# Designing a nanobody against human thioredoxin domain-containing protein 8

A loop cysteine, the first in a Cys-Gly-Pro-Cys motif, marks this site on human thioredoxin domain-containing protein 8. Every structure here is computed, and every gain, loss or lack of change is an estimate rather than a measurement.

Target sequence: MVQIIKDTNEFKTFLTAAGHKLAVVQFSSKRCGPCKRMFPVFHAMSVKYQNVFFANVDVNNSPELAETCHIKTIPTFQMFKKSQKVTLFSRIKRIICCYRSGFMSNLIFEFCGADAKKLEAKTQELM

Starting nanobody: EVQLVESGGGLVQAGGSLRLSCAASGFTFRVLLEYWYRQAPGKQRVVVASIDNRGDTDYSNSVKGRFTISRDNAKNTVYLQMNSLKPEDTAVYYCARQDKGGDMAYLHWGQGTQVTVSS

The predicted pose of the binder on its target:
């Protein structure tokens, strides 16, 4: 199931609910062609990977959230995991989204563009 | 790099009108979508109007019938005509646009212009 996130409070709640499980957030727009191609892929993944939390942020409806998360292109996929043992993935400090101080979830991977193979491969790797 | 500069804000009495402009400069890609947003004191930034590359417009319920978004492609400028202004329209108004670029869209944000509507 892909959760729709509309504001900062919903984003914080989503990351808290994911806990130590992988959270994958798609930043998109309904009028963006590449984003439209990724919507069915993202939905299918949400059904397939029931141990992973999937959410979508519409950058037009939630511009402050997109700005705070430093989104410059769409679609952009950000992956988060609560930090307990991130030494294998965090020798270089990772960019922590604006919501770090409240729920301690780390941005552990980010990529841009409508690349379904990369999205699924990284989800499998990091889940 | 595209830069968006808003202008036309100011102080106006309730019932008055203002026209905001958003001029784009720098290298430009093909525009997909342009928006006006506003942020009232202590509130989150919300969409008030949008116009796509076909000229189709959309408005929030709070401004529908009072505000009009339009675009002049020759000047690379988007306008927001604001009529019948109310004190609740007081906010910083931002323009934003999405440009087509290969397998993604690029997002650009303006710096904002203040609109204050006195009762």
């Amino acid at each position: 199931m892909v959760q729709i996130i509309k504001d900062t409070n919903e984003f914080k709640t989503f990351l808290t609910a994911a806990g130590h499980k992988l959270a994958v957030v798609q930043f998109s727009s309904k009028r963006c062609g590449p984003c439209k191609r990724m919507f069915p892929v993202f939905h299918a993944m949400s059904v397939k990977y029931q141990n992973v939390f999937f959410a979508n942020v519409d950058v037009n409806n939630s511009p402050e959230l997109a700005e705070t998360c430093h989104i410059k292109t769409i679609p952009t996929f950000q992956m988060f995991k609560k930090s307990q043992k991130v030494t294998l993935f965090s020798r270089i400090k990772r960019i922590i989204c604006c919501y770090r101080s409240g729920f301690m979830s780390n941005l552990i991977f980010e990529f841009c563009g409508a690349d379904a193979k990369k999205l699924e491969a990284k989800t499998q790797e990091l889940m | 790099e595209v830069q968006l500069v808003e202008s036309g804000g100011g102080l106006v009495q309730a019932g008055g009108s203002l026209r905001l402009s958003c001029a784009a400069s720098g290298f430009t890609f093909r525009v997909l979508l342009e928006y006006w947003y506003r942020q009232a004191p202590g509130k989150q930034r919300v969409v008030v109007a949008s116009i796509d590359n076909r000229g189709d417009t959309d408005y929030s319920n709070s401004v529908k019938g009072r505000f009009t978004i339009s675009r002049d492609n020759a000047k690379n400028t988007v306008y927001l005509q604001m009529n019948s202004l109310k004190p609740e329209d007081t906010a910083v108004y931002y323009c934003a646009r999405q440009d087509k670029g290969g397998d993604m869209a690029y997002l650009h944000w303006g710096q904002g212009t203040q609109v204050t509507v006195s009762s």

Residues are numbered sequentially along each chain, not by an antibody scheme. Each mutant is compared with the baseline, the best design so far.

## CDR3 and the cysteine loop

What does L33E/M104I/A105V do to the starting nanobody? Predicted affinity is far higher, and this mutant becomes the baseline. In CDR1, Glu33 keeps leucine's contact with target Arg31 and adds a salt bridge. In CDR3, Ile104 stays against target Thr73 but leaves Cys112, while Val105 keeps the backbone hydrogen bond to target Ile74 and also reaches Cys32. Framework Tyr37 and Gln39 gain hydrogen bonds to target Asn60 and Glu64. Charge pairing and snugger packing may both help, but no substitution can be credited alone.

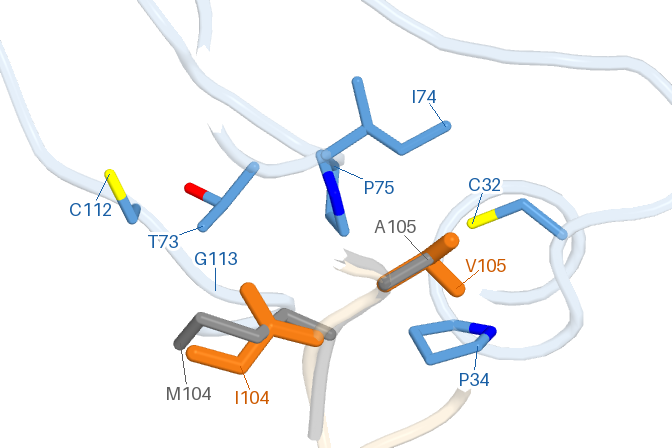
M104I/A105V near target Cys32, Thr73, Ile74 and Cys112, with old side chains gray, new ones orange and target residues blue. Each close-up shows one of several predicted models, with close polar atoms joined by dashes; the description keeps to bonds found in a majority of the models.

How does V105M fare? It is predicted to impair binding greatly, so valine stays. Methionine retains the contacts with target Cys32 and Ile74, but binder Asp103 loses its hold on target Ala114. The longer side chain may fit poorly and shift the loop.

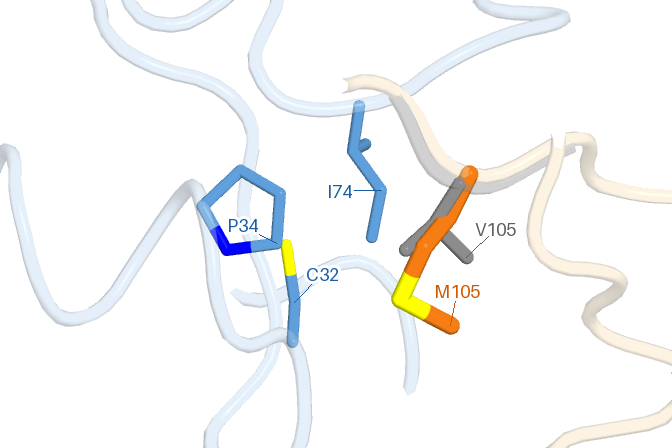
V105M beside target Cys32, Pro34 and Ile74.

## Around target Asn60 and Arg37

What follows from Q98H? Predicted affinity is slightly higher, and His98 joins the baseline. This CDR3 position trades a hydrogen bond to target Asn60 for glancing contact with Ser29, Val59 and Asn60. Binder Tyr37 also loses its bond to the Asn60 backbone, so the contacts do not explain the gain.

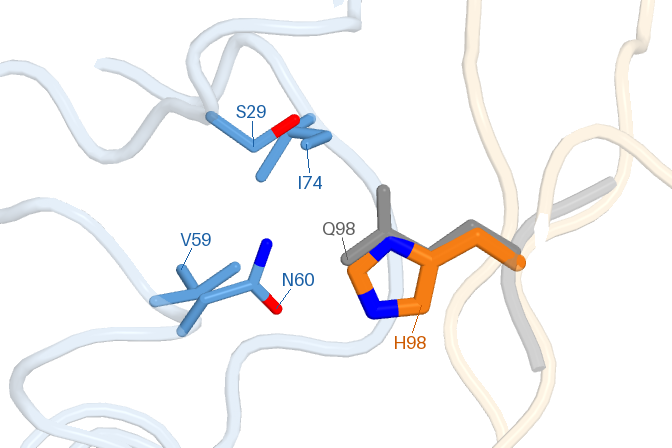
Q98H near target Ser29, Val59 and Asn60.

What about Y35L/D103M/Y106Q? This mutant is less likely to bind, by the model, and is dropped. In CDR1, Leu35 still touches target Asn60 but lacks tyrosine's hydrogen bond. In CDR3, Met103 gives up the salt bridge to target Arg37, and Gln106 only grazes target Thr73, where the aromatic ring rested. Any of these losses could contribute.

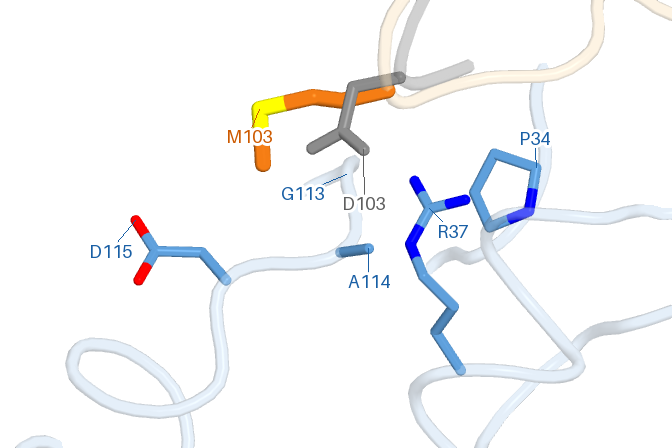
D103M near target Pro34, Arg37 and Ala114.

And D103L on its own? It is predicted to be harmful, though with some doubt, and aspartate stays. Leucine bonds to target Ala114 through its backbone but cannot pair with Arg37. Both uncharged replacements lose that salt bridge, which suggests that the negative charge is useful here.

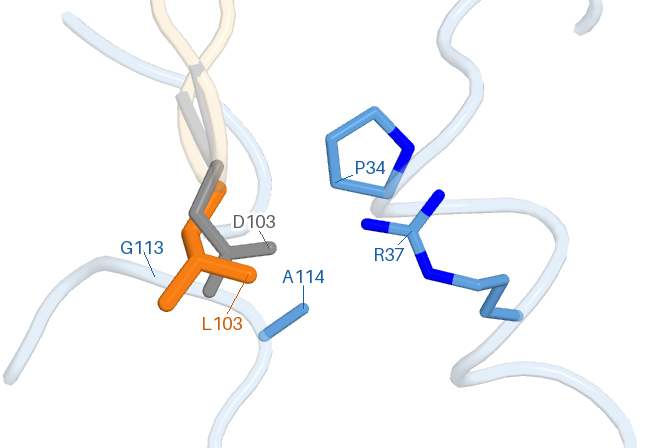
D103L near target Arg37, Gly113 and Ala114.

## Around target Ile74 and Arg31

What happens with V105L? Predicted affinity is lower, and the baseline stands. Leucine meets target Cys32 and Ile74 as valine does, while binder Asp103 loses its hydrogen bond to target Ala114. Hydrophobicity alone seems insufficient, and valine's shorter shape, branched next to the backbone, may fit better.

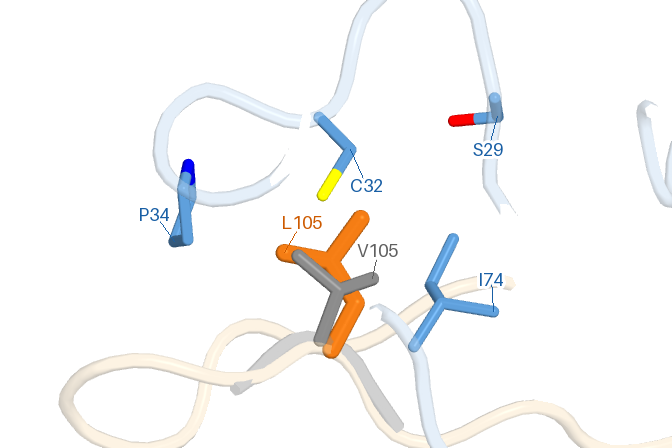
V105L among target Ser29, Cys32, Pro34 and Ile74.

Does V31T/E34D/D52S change anything? It is predicted to be harmless but brings no gain, and is not kept. CDR1 positions 31 and 34 have no steady target contact before or after. In CDR2, Ser52 loses aspartate's salt bridge to target Arg31, perhaps tolerably because binder Glu33 already pairs with that arginine.

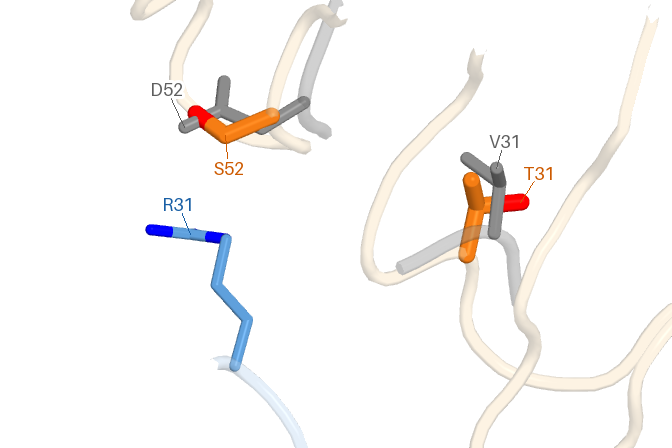
V31T/D52S with target Arg31.

What does V105F bring? Predicted affinity is far lower, so valine is retained. The ring keeps the contacts with target Cys32 and Ile74 and also reaches Pro34, but binder Tyr37, Arg45 and Asp103 each lose an interaction. Its bulk plausibly disturbs how the nanobody sits.

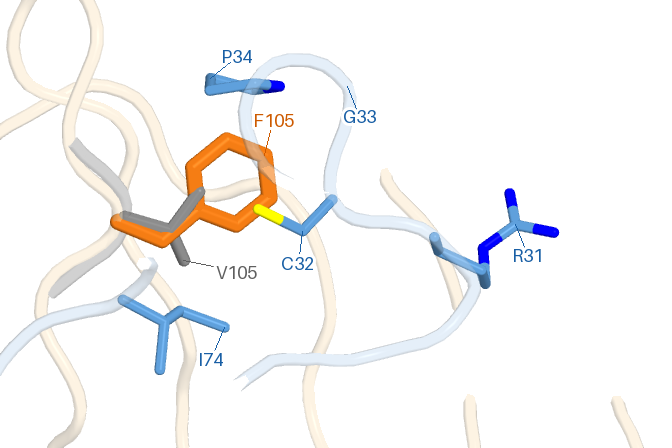
V105F beside target Cys32, Gly33, Pro34 and Ile74.

How does D52Q/I104M/L107W compare? By the model it is far less likely to bind, and it is discarded. Binder Gln52 loses the salt bridge to target Arg31, and Met104 moves from target Thr73 to Cys97, Cys112 and Gly113. In CDR3, Trp107 keeps target Val59 and the backbone bond to Lys72, but exchanges leucine's packing against Ile71, Lys72 and Ile74 for Pro63 and Ala66. Tryptophan may be too large for leucine's niche, although its effect is not isolated.

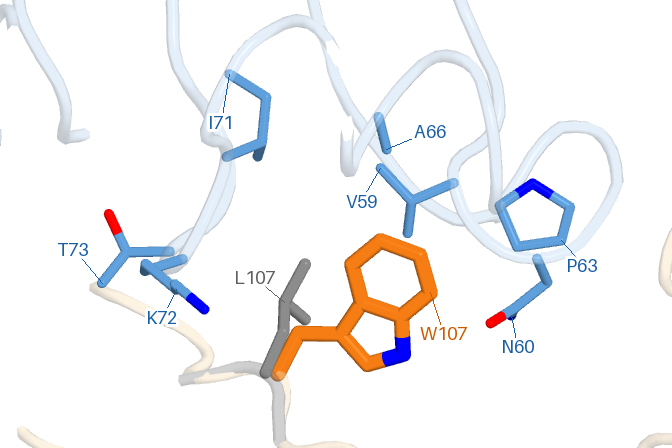
L107W among target Val59, Pro63, Ala66, Ile71 and Lys72.

## Along CDR2 and CDR3

What is the effect of K100I? It is predicted to improve binding and enters the baseline. Lysine at this CDR3 position has no steady partner, whereas isoleucine rests against target Pro34, as binder Asp103 now does too. A nonpolar side chain probably suits the proline ring. Asp103 loses its hydrogen bond to target Ala114 here as well, so that loss alone is unlikely to explain the results at binder position 105.

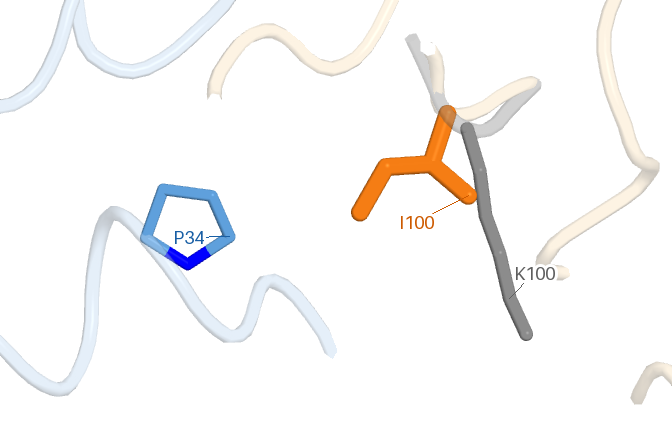
K100I beside target Pro34.

Does D56S matter? Predicted affinity is about the same, and aspartate stays. Neither side chain at this CDR2 position steadily touches the target. Binder Glu33 loses its packing against target Arg31 but keeps the salt bridge.

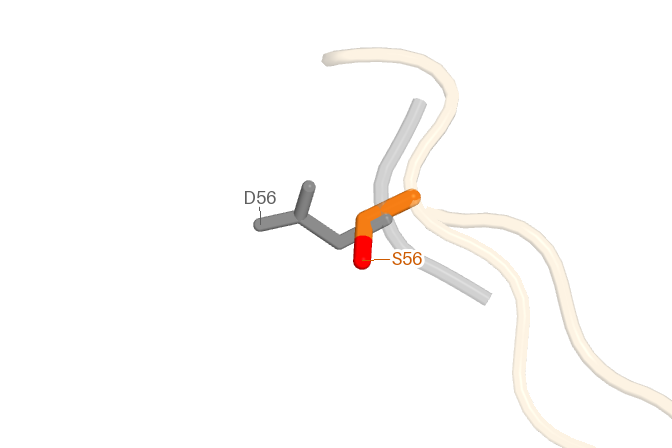
D56S, with no target residue close enough to be drawn.

What comes of Y106H? It is predicted to be neutral and is not adopted. Histidine lies against target Thr73 as tyrosine does, suggesting that either ring can serve. Nearby contacts shift, including loss of the salt bridge from binder Asp52 to target Arg31, with little net effect.

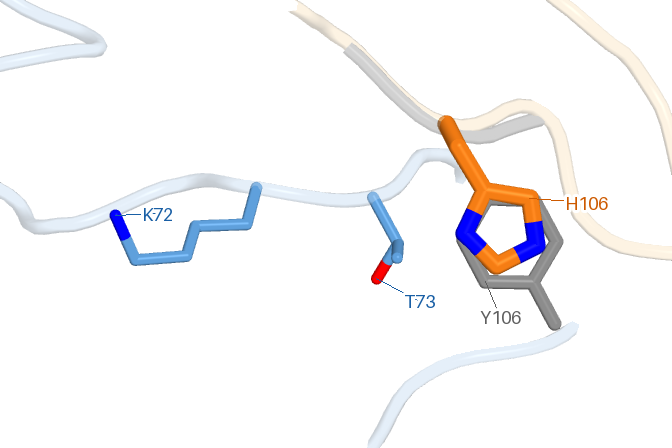
Y106H beside target Lys72 and Thr73.

How does V105M behave with binder His98 and Ile100 in place? Predicted affinity is again far lower, and valine remains. Methionine preserves the local contacts, but binder Tyr35 comes away from target Asn60. As before, the extra length may be accommodated at a cost elsewhere.

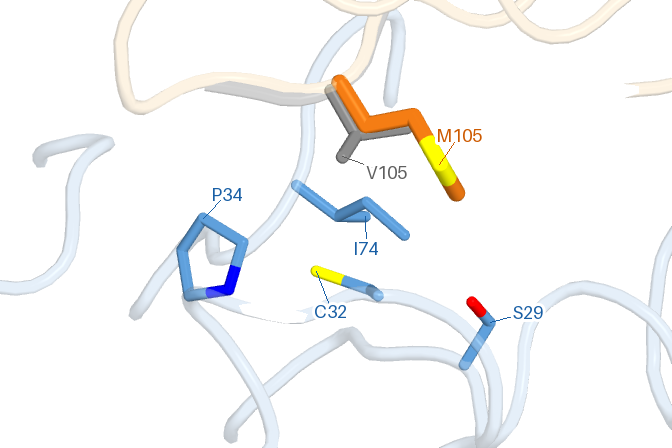
V105M among target Ser29, Cys32, Pro34 and Ile74.

And E34D/D52S/D99T? Predicted binding is essentially unchanged, so the baseline stands. Binder positions 34 and 99 have no steady target contact in either form. Ser52 lets go of target Arg31, further suggesting that this second salt bridge is dispensable.

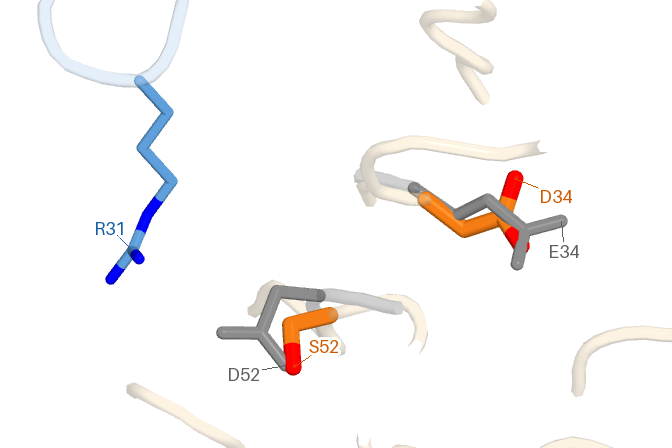
E34D/D52S with target Arg31.

## The whole interface

The best design carries L33E/Q98H/K100I/M104I/A105V, and its predicted affinity is far higher than that of the start. Its interface is modelled with confidence.

Its sequence: EVQLVESGGGLVQAGGSLRLSCAASGFTFRVLEEYWYRQAPGKQRVVVASIDNRGDTDYSNSVKGRFTISRDNAKNTVYLQMNSLKPEDTAVYYCARHDIGGDIVYLHWGQGTQVTVSS

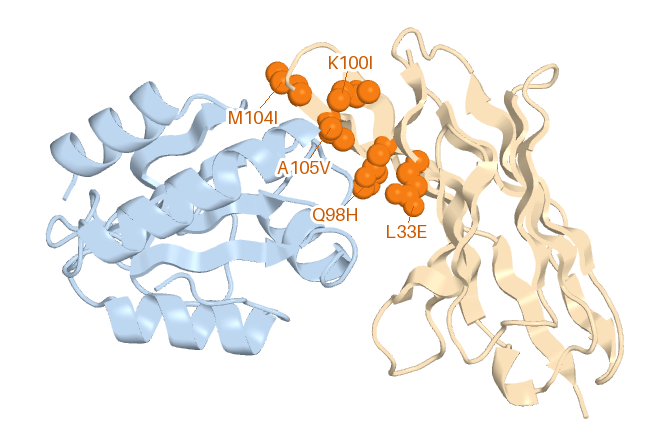
The whole complex, with the target pale blue, the binder pale orange and side chains that differ from the start as orange spheres.

The predictions favor a CDR3 whose backbone bonds to target Lys72 and Ile74, with aliphatic side chains fitted around it: Val105 against target Cys32 and Ile74, Leu107 among target Val59, Ile71 and Ile74, and Ile100 on target Pro34. Binder Ile104 and a ring at position 106, tyrosine or histidine, cover target Thr73.

Around this core they favor an acidic partner for each of two target arginines, Glu33 for Arg31 and probably Asp103 for Arg37. Binder Tyr35 and Tyr37 hydrogen-bond to target Asn60, with histidine slightly preferred nearby at binder position 98. Framework Arg45 and Trp109, never varied, meet target Glu67 and Pro63.

Binder positions 31, 34, 52, 56 and 99 appear tolerant of the small polar replacements tried. The clearest thing to avoid is a side chain larger than valine at 105. With less certainty, the predictions also discourage tryptophan at 107 and removing the charge at 103.